Designing a nanobody against a NifU domain protein

A phenylalanine on a helix near the N terminus was the landmark of this site on the nitrogen-fixing NifU domain protein from Candidatus Parvarchaeota. Its ring and several aliphatic side chains formed a nonpolar patch bordered by charged residues. All structures and binding effects described here were predicted by computation, not measured.

Target sequence: MEDDKFYELVELYRNPEHYGKLSKYNYSENGYSPSCGDKFSVYLDVENGIVKDASFDGKGCVISTVSLSKLCSFLIGKPLKEIEKMELKDVESLLGIEDISISRVKCATVGLDAVKKVYKEVKGS

Starting nanobody (VHH) sequence: EVQLVESGGGLVQAGESLRLSCAASGSNVATDIIGWYRQPPGKQREGVAAIFQDDLILYAESVKGRFAISKANAKNTVYLQMNSLRPEDTAVYYCKVFGKDADYWGQGTQVTVSS

In silico complex, binder last:
Amino acid sequence: MEDDKFYELVELYRNPEHYGKLSKYNYSENGYSPSCGDKFSVYLDVENGIVKDASFDGKGCVISTVSLSKLCSFLIGKPLKEIEKMELKDVESLLGIEDISISRVKCATVGLDAVKKVYKEVKGS
Amino acid sequence: EVQLVESGGGLVQAGESLRLSCAASGSNVATDIIGWYRQPPGKQREGVAAIFQDDLILYAESVKGRFAISKANAKNTVYLQMNSLRPEDTAVYYCKVFGKDADYWGQGTQVTVSS
């Protein structure tokens, strides 16, 4: 039986959950990570402060793709304001990876940063 | 066509070191996900280390702190430095490329660690 951790990350990278532009959304933001060359867009359907649905599209590395997929899964059904307190360690927890190198922090947080921008927009409206 | 050739195996004493090489062709080690696996005698093949295109590195707990995976993009080669070897590390070691549509394996190189 193959090692579950390696295989699981590769499979999620190949077939990420929540990939593709939502048919219904009211907020979107772009994300870019220079260290990985990532370019992503995040789409959120936010009603009464609750994330009803979330998705992303674009291209990037394993860390950014998997972190976006897992972040979308985490957010659905939750108050968007929960993103305000989230940091790198919360993303590491979602990934099951410890001690992401300094050169890869931007890859890990590209989705987190994009959703935080959406939260600022929601707050200001 | 992806082809992987492992080398550097051999017989060593416990506590010694070995460096395995995986020379790739038809694949780009700079952009592909490359792993080392091993098959101990009479056991299933198990993951040892993997290096991703964004330089994320993962290790099995049993080798963490003793083994180091690296790559030389100019040589299209991935390495496994194995330090503080133990008899339990005895296995055939395989290189693997995680391709877009299929995975590719090398033929393996034998590592034998005697006490």

Residues are numbered sequentially along each chain, not by an antibody scheme. In the starting model, the binder's A50 and L58, both in CDR2, lay against that phenylalanine, target F6. From the same loop, F52 covered target L9, V10 and V62, L56 met target I63, and D54 sat by target C61 and R104. The binder's I33 in CDR1 and F98 in CDR3 both touched target V10, while its G99 and D103 made polar contacts with target R14.

Trial 1. F52Y in CDR2 and G99R in CDR3 were together predicted to be neutral. The tyrosine kept contact with target L9 and V62, gave up V10 and formed a hydrogen bond to the backbone of F6, possibly an even trade. Binder R99 made the same backbone hydrogen bond to target R14 as glycine had, and its long side chain added no contact. The starting design was retained.

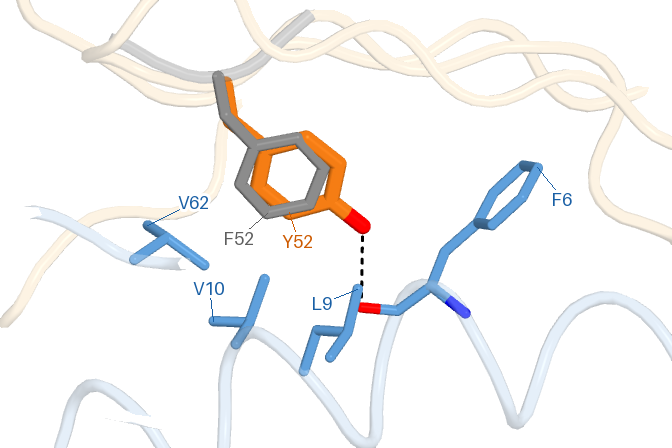
F52Y beside target F6, L9, V10 and V62, with the old side chain in gray, the new one in orange and target residues in blue. In every panel, a dashed line is a polar contact in that particular model; some don't hold up in repeat predictions, and the text doesn't count them.

Trial 2. With D54I in CDR2 and A102G in CDR3, computed binding went up. Isoleucine preserved the packing and backbone hydrogen bond with target R104, though not the contact with C61. G102 grazed target R14, whereas alanine had made no lasting contact. The binder also shifted: its framework Y37 gained a hydrogen bond and packing with target D4, and its F52 exchanged target V10 for F6. The benefit may have come from this new seating, and neither mutation could be credited alone. Both were carried forward.

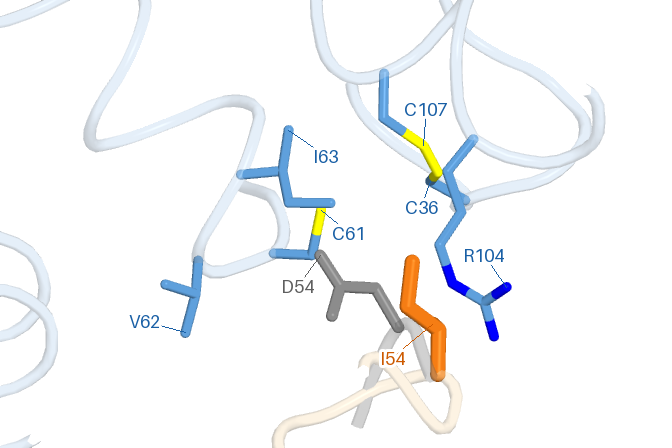
D54I among target C36, C61, V62, I63, R104 and C107.

Trial 3. I54V scored about level with the best design so far and was not adopted. Valine held target R104 as isoleucine had, by packing and a backbone hydrogen bond, although binder L58 lost contact with target F6. Isoleucine's extra carbon seemed dispensable, as might be expected where a bond runs through the main chain.

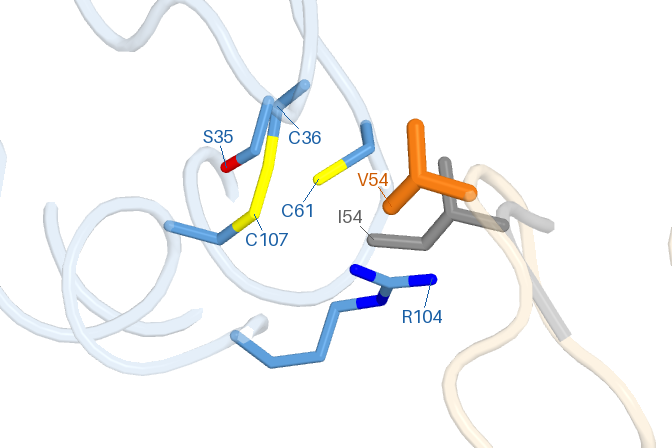
I54V near target S35, C36, C61, R104 and C107.

Trial 4. L58Y in CDR2 was predicted to be deleterious. Leucine had bridged target F6 and I97, but tyrosine lay against D3 and F6 in a shifted pose. Binder Y37 lost its hold on target D4 and F6, and new contacts, including a hydrogen bond from binder Q53 to target R104, apparently did not compensate. The larger, more polar ring probably fitted poorly where leucine had sat, and L58 stayed.

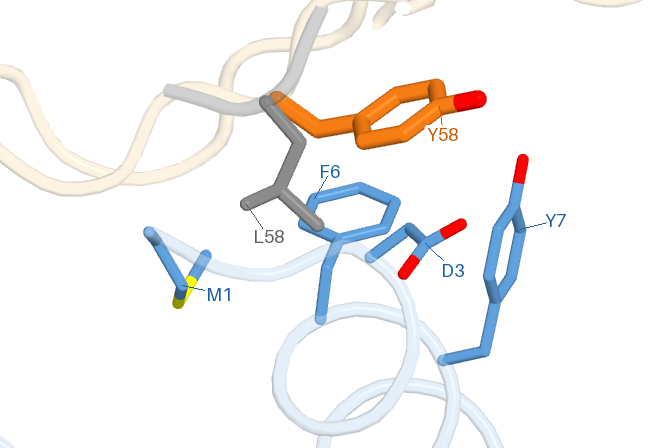
L58Y with target M1, D3, F6 and Y7, the old binder laid onto the new pose.

Trial 5. The pair D55R in CDR2 and F98H in CDR3 was far inferior by the score and was discarded. Beforehand, D55 had lightly touched target R104, and F98 had rested on target F6, Y7 and V10. The mutant could not be placed reliably, so its contacts were unknown. Arginine may have been repelled by R104, or histidine may have been too polar for the helix face, but the trial did not separate these possibilities.

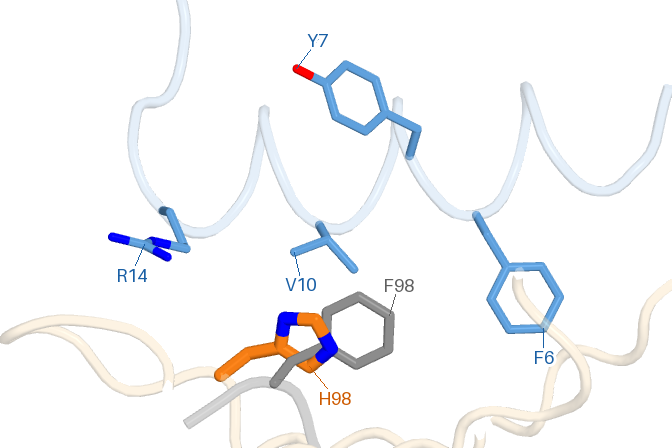
F98H with target F6, Y7, V10 and R14.

Trial 6. F52L left computed binding essentially unchanged. Phenylalanine had reached target F6, L9 and V62, while leucine reached only L9. Nearby, binder Q53 moved its hydrogen bond from target Y13 to the backbone of I63, and binder D55 gained one to target S103. These adjustments may have offset the reduced packing. The best design so far kept F52.

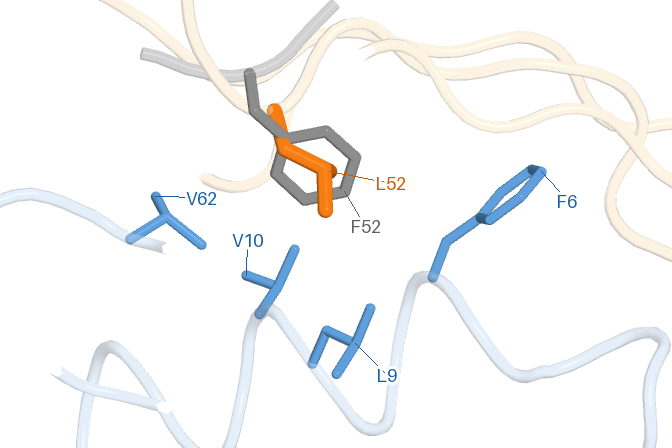
F52L beside target F6, L9, V10 and V62.

Trial 7. I33V in CDR1 was inferior by the score, so isoleucine remained. Both side chains touched target V10, and binder F52 even gained a contact with that residue. The contacts did not explain the decline.

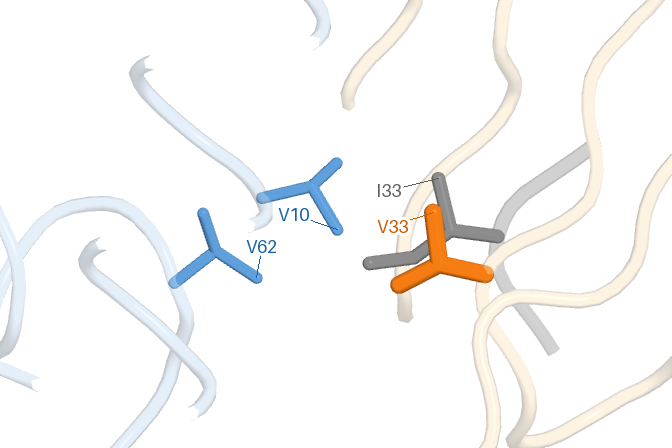
I33V with target V10 and V62.

Trial 8. When F52M was combined with G99H, computed binding went down sharply. No dependable pose emerged to show what became of the packing of position 52 on target F6, L9 and V62, or the backbone bond from position 99 to target R14. Methionine is more flexible than an aromatic ring, and histidine allows fewer backbone shapes than glycine, so either could have contributed. Neither was kept.

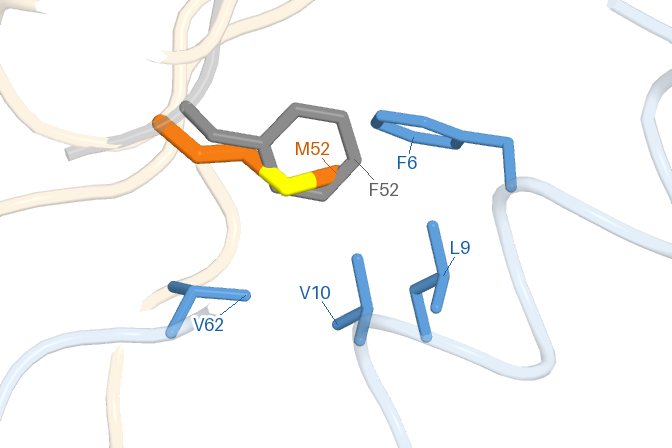
F52M with target F6, L9, V10 and V62.

Trial 9. L56F in CDR2 was predicted to be beneficial. Leucine had met only target I63, whereas phenylalanine spanned V62, I63 and I97, suggesting that the broad ring covered nonpolar surface that leucine had left underused. The neighboring binder D55 gained hydrogen bonds to target S101 and S103. Binder F52 traded target V62 for V10, binder Q53 lost its bond to target Y13, and binder I54 stopped packing against target R104. F56 became part of the best design so far.

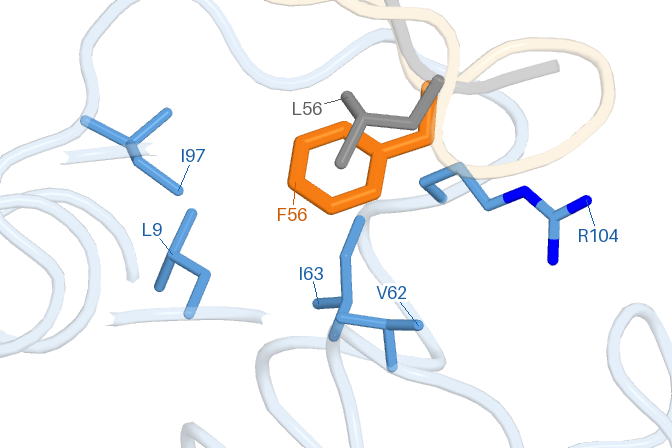
L56F among target L9, V62, I63, I97 and R104.

Trial 10. F52W was predicted to be strongly deleterious and was rejected. Phenylalanine had fitted against target F6, L9 and V10, but with tryptophan the binder had no trustworthy placement. As the only mutation, it accounted for the loss, most likely because its fused rings were too bulky for the space beside the helix.

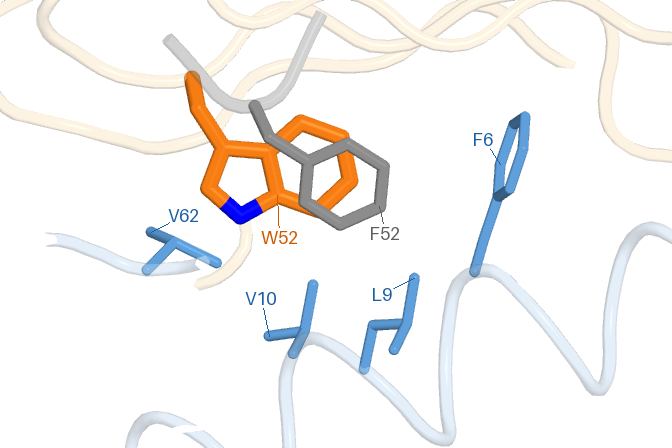
F52W beside target F6, L9, V10 and V62.

Trial 11. I34V in CDR1 with L58I in CDR2 was superior by the score, and both were carried forward. Position 34 made no persistent target contact before or after. Isoleucine at 58 touched target F6 and I97 just as leucine had, while binder F52 regained target V62. The changed branching at 58 or altered packing within the nanobody at 34 might have refined the fit, but their effects were not isolated.

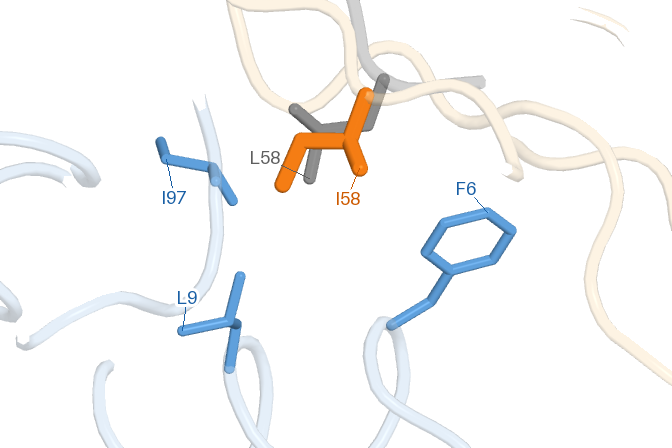
L58I with target F6, L9 and I97.

Trial 12. Computed binding fell steeply with the reversions F56L and I58L, and neither was adopted. Position 58 still met target F6 and I97, but L56 only brushed I63 where the ring had covered V62, I63 and I97. Binder Q53 lost its hydrogen bonds to the backbone of target V62 and I63, and binder D55 lost its bond to target S101. This pattern pointed toward position 56, whose ring may also have steadied the surrounding loop.

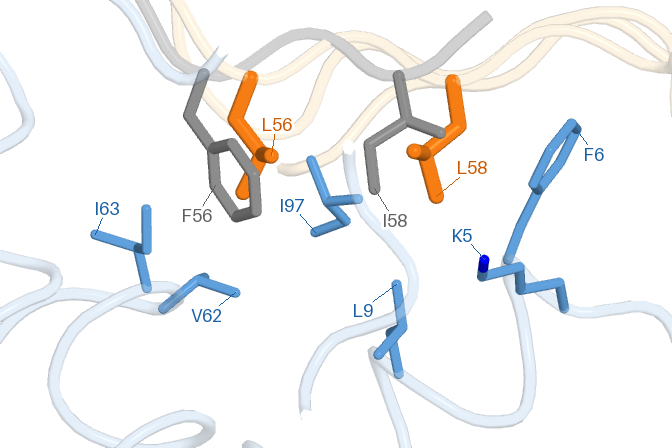
I58L and F56L with target K5, F6, L9, V62, I63 and I97.

Trial 13. F56L together with K96I in CDR3 was far inferior by the score. Leucine retained target I63 and I97 but not V62, and I96 lacked lysine's marginal contacts with target D4 and Y7. Binder Q53 turned toward target Y13, losing its bond to the I63 backbone and its packing on C61 and R104. Removing the ring, removing a positive charge near D4, or both could have been responsible. F56 and K96 stayed.

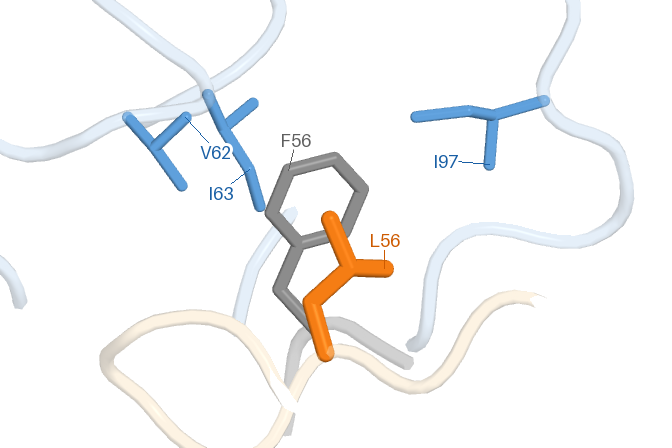
F56L beside target V62, I63 and I97.

Trial 14. F52L with I58L was predicted to be neutral, leaving the best design so far in place. L52 held target L9 and V62 while releasing F6 and V10, and L58 kept the same partners as isoleucine. Leucine again appeared adequate at 52. The tolerance of I58L here also suggested that F56L had been the main liability in trial 12.

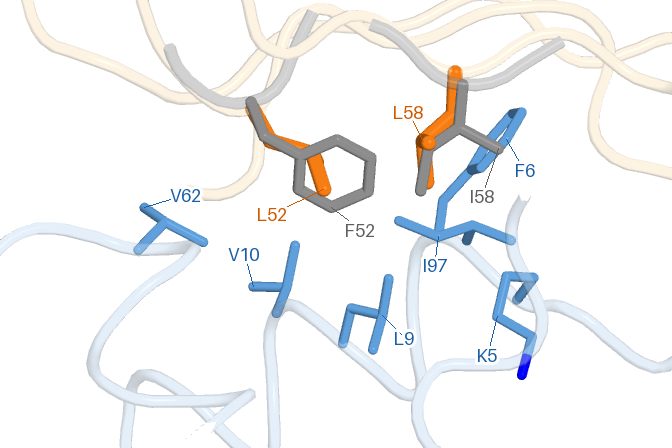
F52L and I58L with target K5, F6, L9, V10, V62 and I97.

Trial 15. The combination of F52W and I58Y was predicted to be highly deleterious and was dropped. F52 and I58 had both leaned on target F6, and enlarging them together plausibly crowded it, although the new pose was too uncertain to interpret. The result agreed with the losses seen for each substituted residue separately.

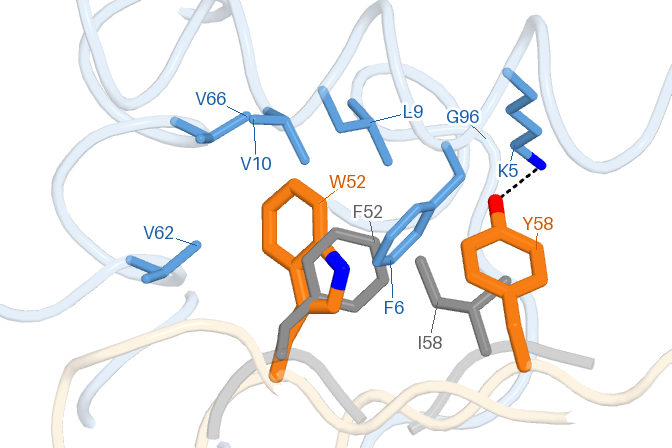
F52W and I58Y with target K5, F6, L9, V10, V62, V66 and G96.

Trial 16. With I33M and F56L, computed binding went down by a large margin. Methionine kept target V10 and extended to Y13, while L56 touched target V62 and I63 but not I97. Binder D55 gained a salt bridge to target R104, yet the hydrogen bonds from binder Q53 to target I63 and from binder I54 to target R104 disappeared. Every pairing with F56L had fared badly, which implicated the missing ring without clearing methionine. Both mutations were discarded.

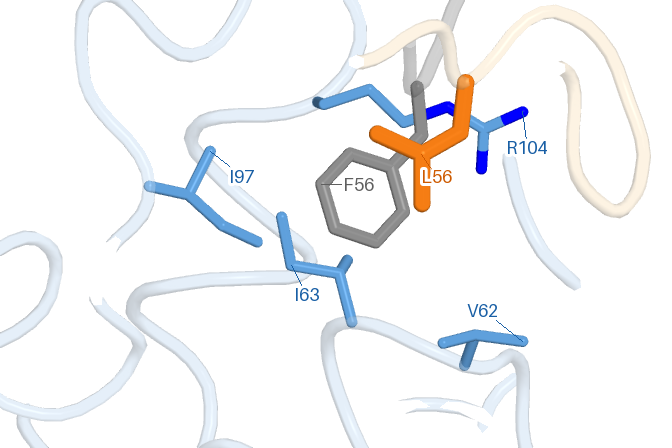
F56L with target V62, I63, I97 and R104.

Trial 17. F52Y with D101Y in CDR3 was inferior by the score and was not kept. Y52 preserved all of phenylalanine's packing and added a hydrogen bond to the backbone of target F6, while position 101 had no stable target contact in either form. Elsewhere, binder K64 lost its salt bridge to target E98, and binder F98 lost contact with target F6. These indirect losses may have outweighed the new bond, but they could not be assigned to one mutation.

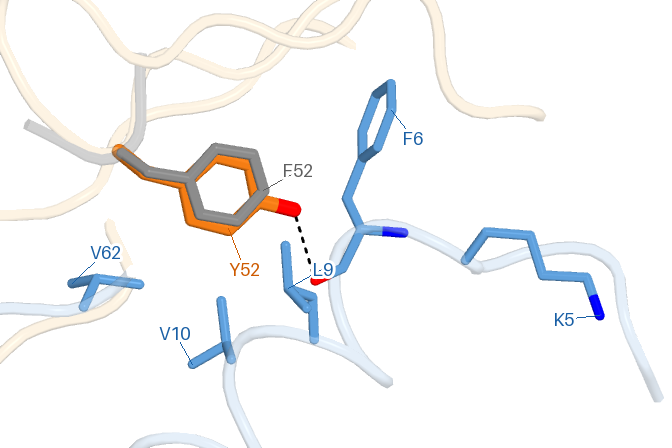
F52Y beside target K5, F6, L9, V10 and V62.

The best design overall came from trial 11 and carried I34V, D54I, L56F, L58I and A102G. Its predicted binding was far better than that of the starting nanobody, and its interface was modelled with moderate confidence.

Final sequence: EVQLVESGGGLVQAGESLRLSCAASGSNVATDIVGWYRQPPGKQREGVAAIFQIDFIIYAESVKGRFAISKANAKNTVYLQMNSLRPEDTAVYYCKVFGKDGDYWGQGTQVTVSS

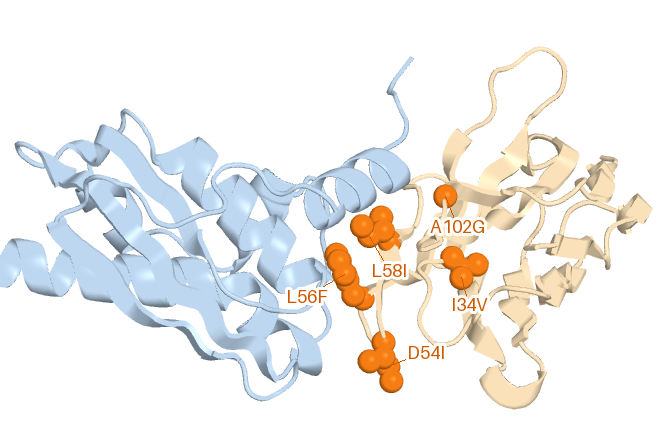
The whole final complex, with the target in pale blue, the binder in pale orange and the side chains that differ from the start as orange spheres.

Against this target, the predictions favored a CDR2 whose nonpolar side chains matched the available space. The clearest preference was for phenylalanine over leucine at binder position 56, across target V62, I63 and I97. Position 52, facing target L9 and V62, accepted phenylalanine or leucine, and tyrosine showed no advantage in the pairs tried. Position 58 suited a branched aliphatic residue against target F6 and I97. Isoleucine and valine served about equally at 54, while isoleucine was preferred to valine at CDR1 position 33, beside target V10.

Around this core, the favored model kept binder F98 on the target's F6 helix and a rim of polar contacts, whose individual contributions were not established. Binder Q53, I54 and D55 hydrogen-bonded to the target around V62 and from S101 to R104, binder Y37 to target D4, and binder G99 to target R14. Binder D103 and K64 formed salt bridges with target R14 and E98, respectively. The predictions argued against tryptophan at 52, tyrosine at 58 and a return to leucine at 56, as well as the pairs D55R with F98H, F52M with G99H, and F52Y with D101Y. Added bulk was favored over target I63, but not on either side of target F6.